# Editing a nanobody against a RelE/ParE family toxin

Let's begin with the surface our nanobody covered: one face of a helix, the loop after it, and neighbouring strands and loops, including the start of the chain. It belongs to a type II toxin-antitoxin system RelE/ParE family toxin from Bacteroidota.

Here is the target: MLNTVWTNTAKRDLKQIYNYLKNVKKSPQGALNVVNDIIEASETIIYFEQYQKDEINNTFRRIIIRHYKIVYDREGDDIIVLRVFSTYQNPSRLINDV

And here is the starting binder: EVQLLESGGGEVQPGGSLRLSCAASGFTVSSSAMSWYRQAPGKQREWVSVITSRGFTLYAESVKGRFTISRDNAKNTLYLQMSSLRAEDTAVYYCAKIVIGPGGRVKLYWGQGTLVTVKP

Co-folded model of the target and the binder:
Amino acid sequence: MLNTVWTNTAKRDLKQIYNYLKNVKKSPQGALNVVNDIIEASETIIYFEQYQKDEINNTFRRIIIRHYKIVYDREGDDIIVLRVFSTYQNPSRLINDV
Amino acid sequence: EVQLLESGGGEVQPGGSLRLSCAASGFTVSSSAMSWYRQAPGKQREWVSVITSRGFTLYAESVKGRFTISRDNAKNTLYLQMSSLRAEDTAVYYCAKIVIGPGGRVKLYWGQGTLVTVKP
């Protein structure tokens, strides 16, 4: 059985996405919708190899939802969500900073 | 009691199409993440597709562009529309409800499966 656990960095990533959509794009309902969709997508992970390998670090796996990438790894019986970011950002910088 | 009953499997030629159905009872299909899995002879069960409770869809890379997951909330039924079928799609297909249990552990409720055979 797997637990899905978010790192402090991934939680901060998600908050930054929320704040950008709410405050810069002036879309508070859109911010809630995106955050909830990202969280629910991470909860669909049943086994480590379920989603495709991350293109930058092939030891990680990733989900693409909307234009966001959710990067995760496995530690024992846990799925560890490492990072969440827009696919418009530089993924090499974000993946290496886990 | 949660019950899932798959149907719609059968034999098809390569390039053919099938629509699988999963009739659900004991819960509302739109209130849960729902998934399709498959198991080919001699292989481990593998994930095919999921539809989230909010309606977003995700697919295994091997089926993306060929399969479409959907639901009909009025009929409480999950669907998998399969097209451009290939021999490697031959498997028993299972419908599953995803439930997050205590401690965040994932639990699946499974149906009995429906066989899809793509002739060589």

Every structure and outcome was computed, and none was measured. Numbering runs sequentially along each chain, without an antibody scheme.

At the start, the binder's CDR2 loop lay along the helix around target Asp37 and Glu40, while CDR3 reached target Glu43 and Ile46. Framework Trp47 rested against target Tyr47, Gln50 and Tyr51. We'll compare each candidate with its parent, the best design up to that point. Edited residues always belong to the binder.

## p.Thr52Asn + p.Gly104Tyr + p.Val106Trp

Against the target, this candidate was predicted to perform far worse than the parent. Thr52 had rested on target Glu40 and Val106 on target Ile46, while Gly104 grazed the start of the target chain. The larger side chains may have crowded the interface, but no reliable pose emerged to show it.

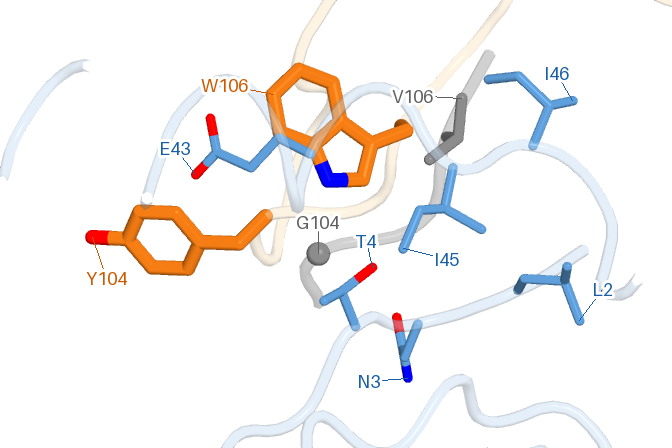
Here p.Val106Trp + p.Gly104Tyr is overlaid on the parent's pose near target Asn3 and Ile46, with old side chains gray, new ones orange and target residues blue. In every panel, a dashed line is a polar contact in that particular model; a bond that most other predictions lack is treated as absent in the text.

## p.Thr52Glu + p.Arg54Ser

Were the binder to take on this pair, the expected result would be a large loss of binding. Arg54 had made a salt bridge with target Asp37 and a hydrogen bond to target Asn33. The candidate could not be placed confidently; plausibly, removing a positive charge while adding a negative one suited this acidic helix poorly.

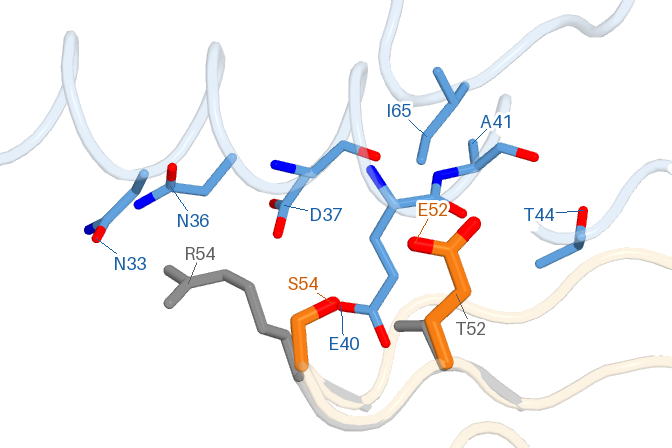
The edits p.Arg54Ser + p.Thr52Glu are overlaid on the parent's pose beside target Asp37 and Glu40.

## p.Arg54Lys + p.Arg105Ile

These edits sharply decreased the binder's computed affinity. Lys54 still touched target Asn33 and Asp37, but without arginine's hydrogen bond or salt bridge, and Ile105 lost the hydrogen bond to the backbone of target Met1. The pose shifted too, so keeping the charge at position 54 did not preserve the interactions.

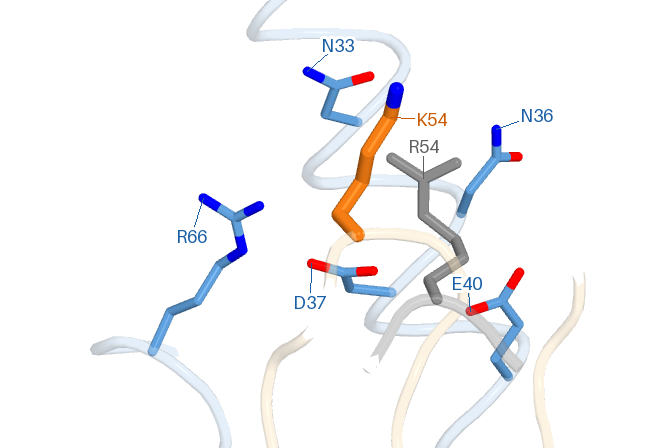
The edit p.Arg54Lys appears beside target Asn33 and Asp37.

## p.Val50Asp + p.Phe56Lys + p.Val106Met

This form fared far worse than the parent in the predictions. Val50 had touched target Thr44, Phe56 target Asp37, Ile65 and Arg66, and Val106 target Ile46. No dependable pose remained. Burying charges where nonpolar side chains had sat is a likely cost, though the edits were not separated.

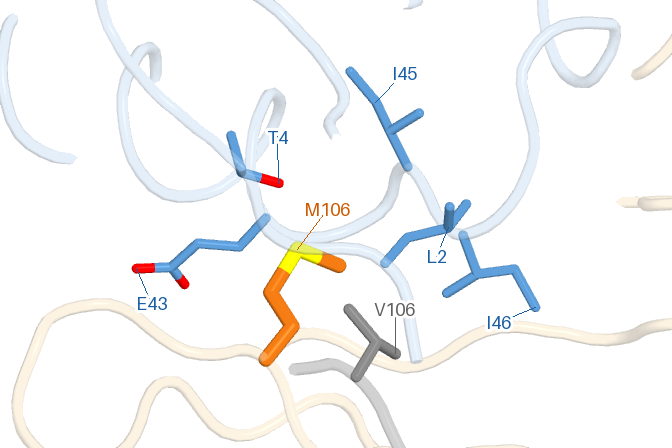
The edit p.Val106Met appears near target Ile45 and Ile46.

## p.Thr52Tyr + p.Arg54Tyr + p.Phe56Tyr

Taking on three tyrosines brought a large loss of modelled binding. The original residues had covered the target helix from Asn33 to Glu40, and their replacements found no convincing placement. Extra bulk and the removal of arginine's charge could both have contributed.

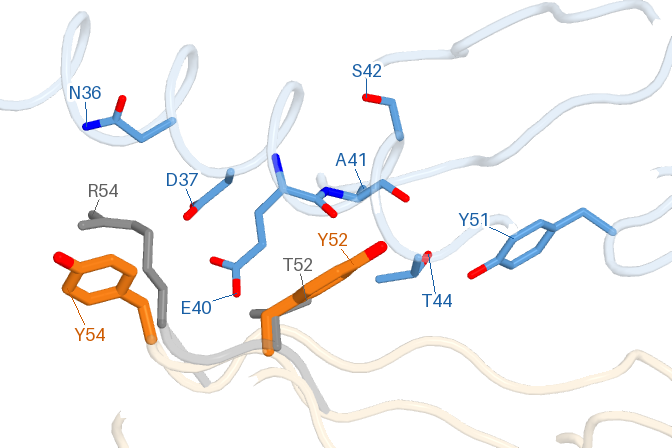
The edits p.Arg54Tyr + p.Thr52Tyr are overlaid on the parent's pose near target Asp37 and Glu40.

## p.Thr52Arg

This single edit greatly decreased predicted affinity. You might expect arginine to pair with target Glu40, which threonine had touched, yet the candidate had no reliable pose. That suggests fit mattered more here than complementary charge.

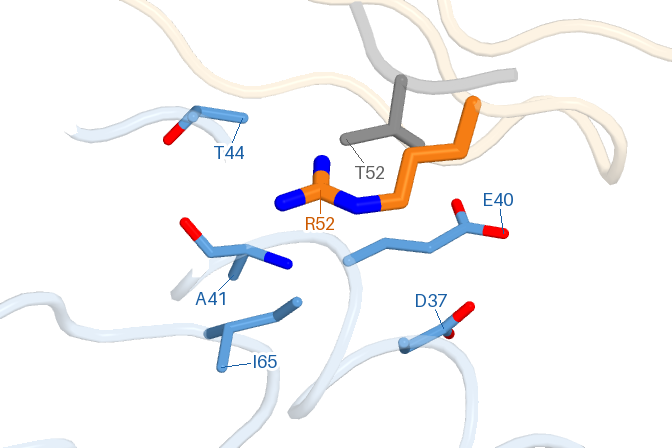
The edit p.Thr52Arg appears beside target Glu40 and Thr44.

## p.Gly103Ser + p.Arg105Gly + p.Leu108Lys

This candidate was computed to perform worse than the parent. Ser103 and Gly105 made no lasting contact, while Lys108 kept leucine's contact with target Ile46 and added a hydrogen bond to the backbone of target Glu43. But the binder shifted, parting its Trp47 from target Tyr47 and breaking the salt bridge to target Asp37. Those losses may have outweighed the new bonds.

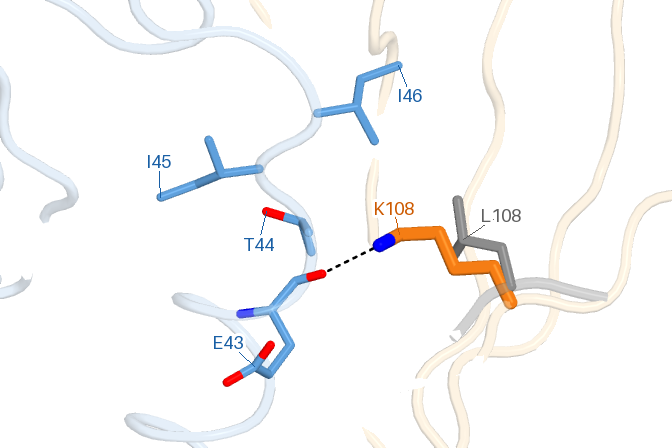
The edit p.Leu108Lys appears near target Glu43 and Ile46, with the parent overlaid on the new pose.

## p.Phe56Met + p.Gly103Ala

With this pair, the predicted result was an improvement in binding. Flexible, nonpolar Met56 kept the contacts with target Asp37 and Ile65 but let go of target Arg66. Ala103, like glycine, only grazed target Asn3, though it may have stiffened its loop. The backbone of binder Arg54 also gained a hydrogen bond to target Glu40. Neither edit can be credited alone, and both went into the new parent.

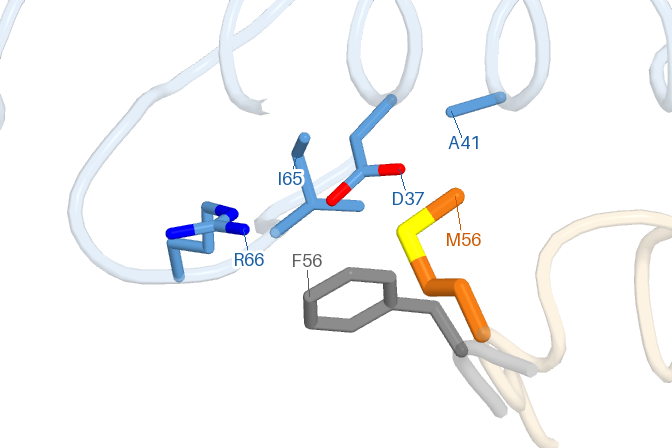
The edit p.Phe56Met appears among target Asp37, Ile65 and Arg66.

## p.Val50Phe + p.Val106Trp

These changes steeply lowered the binder's modelled affinity. Phe50 spread beyond target Thr44 to Glu40 and Ala41. Trp106 touched target Glu43, giving up valine's contact with target Ile46 and its backbone hydrogen bond with target Leu2. Binder Thr52 also left target Glu40, so the rings probably disturbed a close fit.

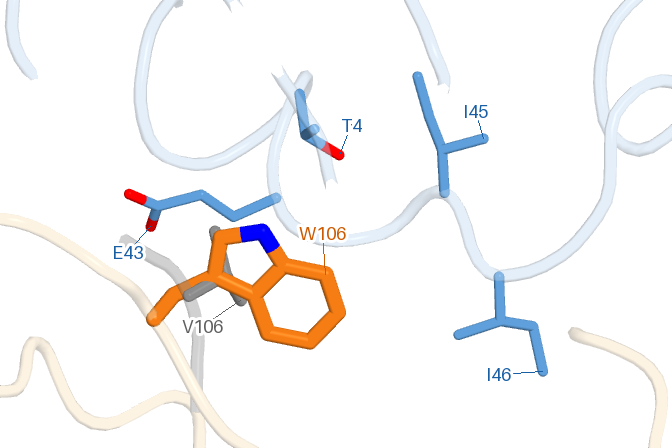
The edit p.Val106Trp appears near target Glu43 and Ile46, with the parent overlaid on the new pose.

## p.Thr52Tyr + p.Arg54His + p.Ile98Tyr

Against the target, this form was expected to do far worse than the parent. Thr52 had hydrogen-bonded to target Glu40, Arg54 had paired with target Asp37, and Ile98 had brushed target Ile46. Without a trustworthy pose, we can only suspect tyrosine's bulk and histidine's shorter, mostly neutral side chain.

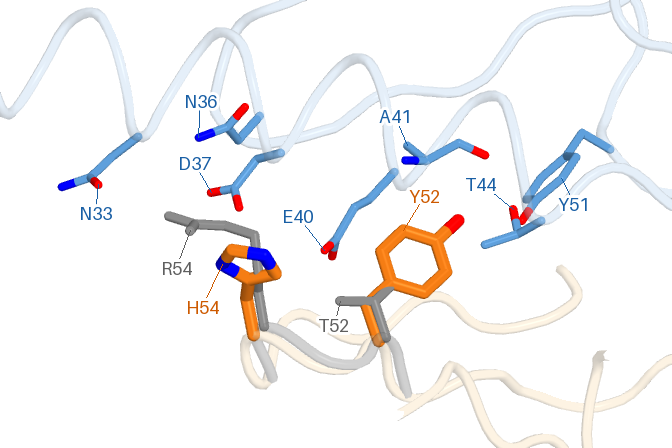
The edits p.Arg54His + p.Thr52Tyr are overlaid on the parent's pose beside target Asp37 and Glu40.

## p.Met56Tyr

Adopting this edit meant a large loss of predicted binding. Tyr56 kept target Ile65 but traded target Asp37 for Arg66, and binder Arg54 lost its salt bridge. Since phenylalanine had coexisted with that bridge, tyrosine's hydroxyl seemed a likelier culprit than its ring.

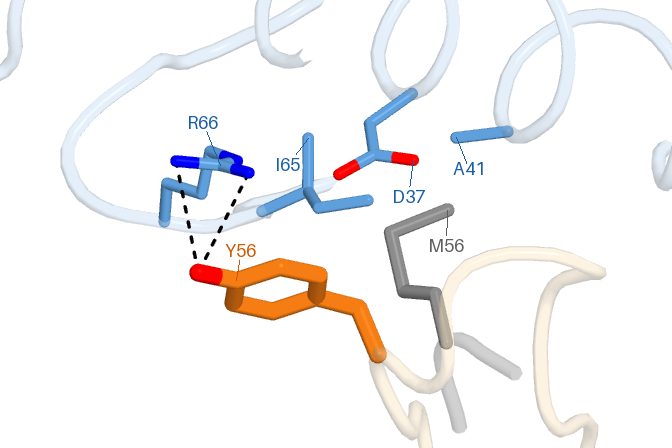
The edit p.Met56Tyr appears among target Asp37, Ile65 and Arg66.

## p.Ile100Arg

Within the binder, this change increased computed affinity. Isoleucine had simply leaned on target Glu43; arginine kept that contact and added a hydrogen bond to the same residue's backbone. A long side chain with a positive, hydrogen-donating tip apparently suited this acidic end of the helix. The candidate became the parent.

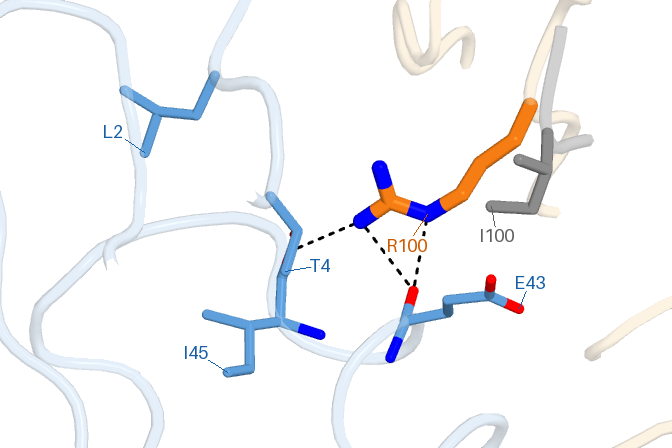
The edit p.Ile100Arg appears near target Thr4, Glu43 and Ile45.

## p.Ser53Asp + p.Arg54Asn + p.Lys107Arg

This candidate's predicted performance fell below the parent's. Ser53 had hydrogen-bonded to target Glu40, where Asp53 now set one negative charge near another. Asn54 replaced the salt bridge with hydrogen bonds to target Asp37 and Glu40, while position 107 still only skimmed target Met1. A poorer charge match is the likely explanation.

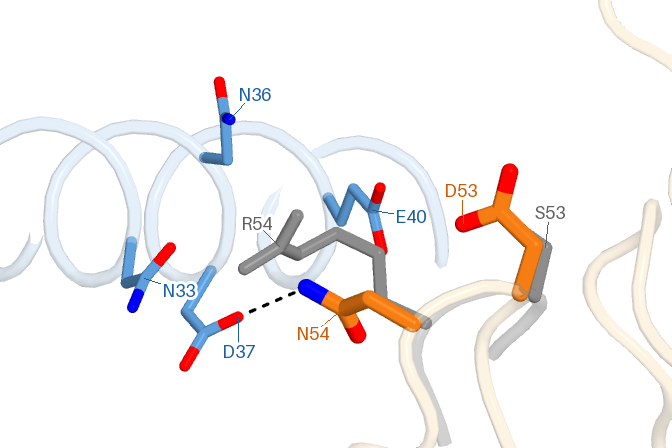
The edits p.Arg54Asn + p.Ser53Asp appear beside target Asp37 and Glu40.

## p.Thr52Lys + p.Ser53Lys

Were the binder to carry both lysines, a large loss of binding would be expected. Lys52 reached target Glu43 for a salt bridge, but Lys53 found no stable partner, and both original hydrogen bonds to target Glu40 disappeared. Added positive charge seemingly could not replace two small hydroxyl side chains.

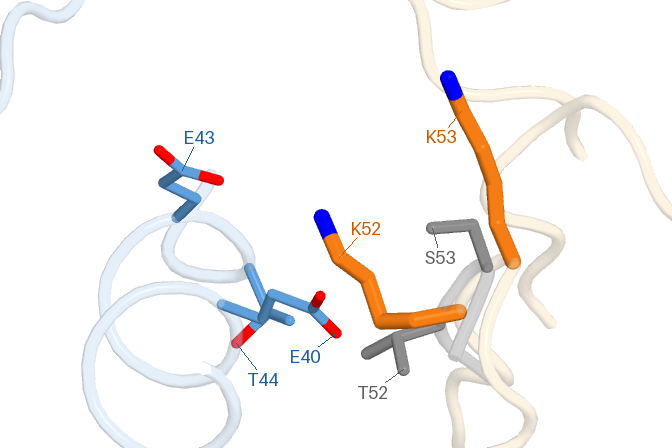
The edits p.Thr52Lys + p.Ser53Lys appear near target Glu40, Glu43 and Thr44.

## p.Ala33Lys + p.Met56Phe + p.Leu58Phe

Together, these edits raised modelled affinity. In CDR1, where alanine had made no steady contact, Lys33 touched target Glu40 and formed a salt bridge with target Glu43. The restored Phe56 regained target Arg66, and Phe58 added target Ala41 to leucine's contacts with target Tyr51, Ile63 and Ile65. Charge pairing and fuller coverage of this hydrophobic patch may both have helped. All three edits were carried forward.

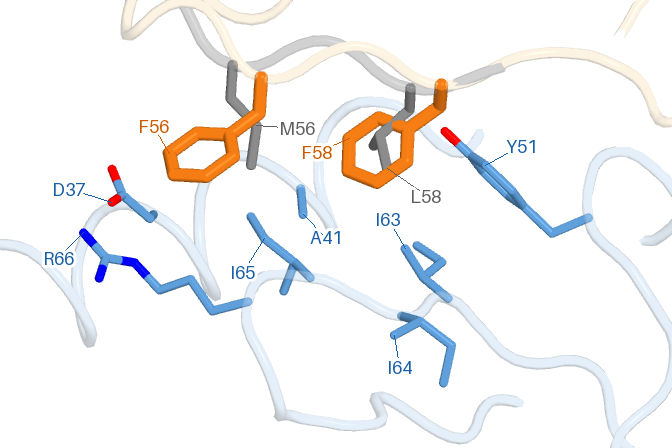
The edits p.Leu58Phe + p.Met56Phe appear against target Tyr51, Ile63, Ile65 and Arg66.

## p.Arg54Gln

The glutamine form was predicted to perform worse than the parent. Arg54 had paired with target Asp37, despite lying near the positive target Arg66, whereas Gln54 scarcely reached target Asp37 or Glu40. As a lone edit, this was our clearest sign that the salt bridge probably mattered.

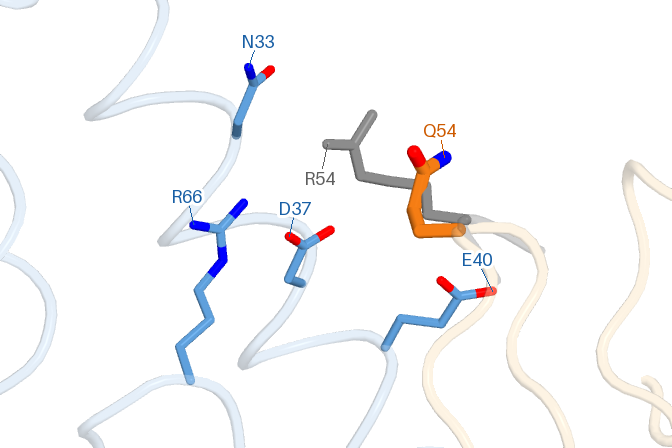
The edit p.Arg54Gln appears near target Asp37, Glu40 and Arg66.

## p.Lys33Tyr + p.Thr52Tyr

Taking on this pair led to a large loss of computed binding. Both original residues had touched target Glu40, and tyrosine could not supply lysine's salt bridge to target Glu43. As in every candidate carrying Tyr52, no reliable pose emerged, although that edit was never tried alone.

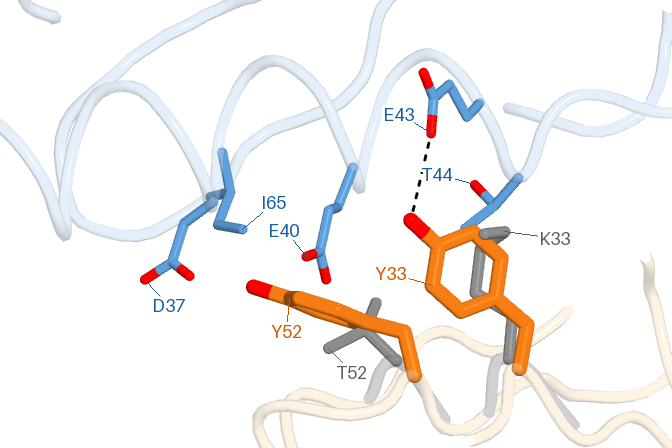
The edits p.Thr52Tyr + p.Lys33Tyr appear near target Glu40 and Glu43.

## p.Lys33Glu

This charge reversal greatly decreased predicted affinity. Lys33 had sat against target Glu40 and Glu43, and the candidate could not be placed with confidence. Because alanine had been tolerated here earlier, repulsion probably added to the cost of losing the salt bridge.

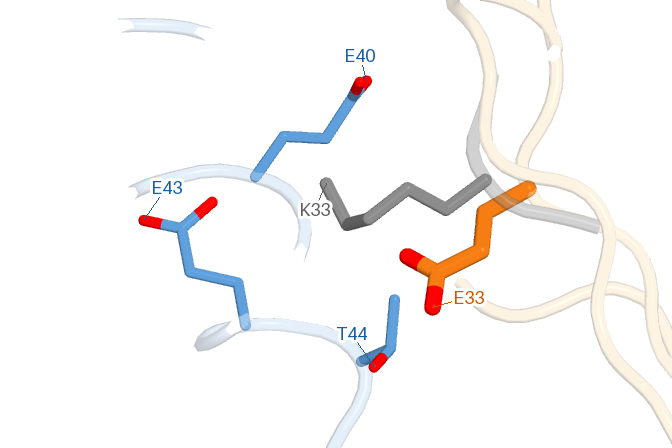
The edit p.Lys33Glu appears beside target Glu40 and Glu43.

## p.Ala33Lys + p.Leu58Phe + p.Ile100Arg + p.Gly103Ala

The best design overall carried these four net edits, with position 56 back at phenylalanine. It was predicted to bind far better than the start, and its interface was modelled with confidence.

Here is its sequence: EVQLLESGGGEVQPGGSLRLSCAASGFTVSSSKMSWYRQAPGKQREWVSVITSRGFTFYAESVKGRFTISRDNAKNTLYLQMSSLRAEDTAVYYCAKIVRGPAGRVKLYWGQGTLVTVKP

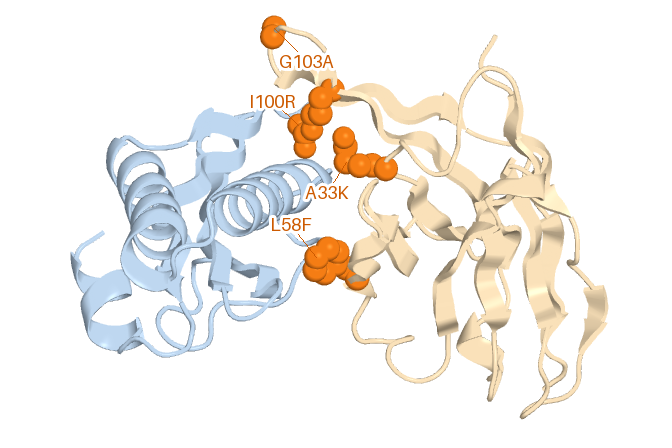
The whole final complex shows the target in pale blue and the binder in pale orange, with side chains that differ from the start as orange spheres.

So what does this target want? Along its acidic helix, the predictions favored long, positive binder side chains in particular places: Lys33 and Arg100 by target Glu43, and Arg54 by target Asp37. Facing target Glu40, they favored the binder's small, hydroxyl-bearing Thr52 and Ser53.

Elsewhere they favored nonpolar packing: binder Trp47 on the loop around target Tyr47, binder Val50 on target Thr44, and binder Ile98, Val106 and Leu108 around target Ile46. The patch around target Ile65 took binder Phe58, with phenylalanine or methionine at position 56.

The predictions argued against glutamate at binder position 33, arginine at 52, glutamine at 54 and tyrosine at 56. More tentatively, because those edits came in groups, they disfavored acids in CDR2 and large rings at 50, 52 and 106.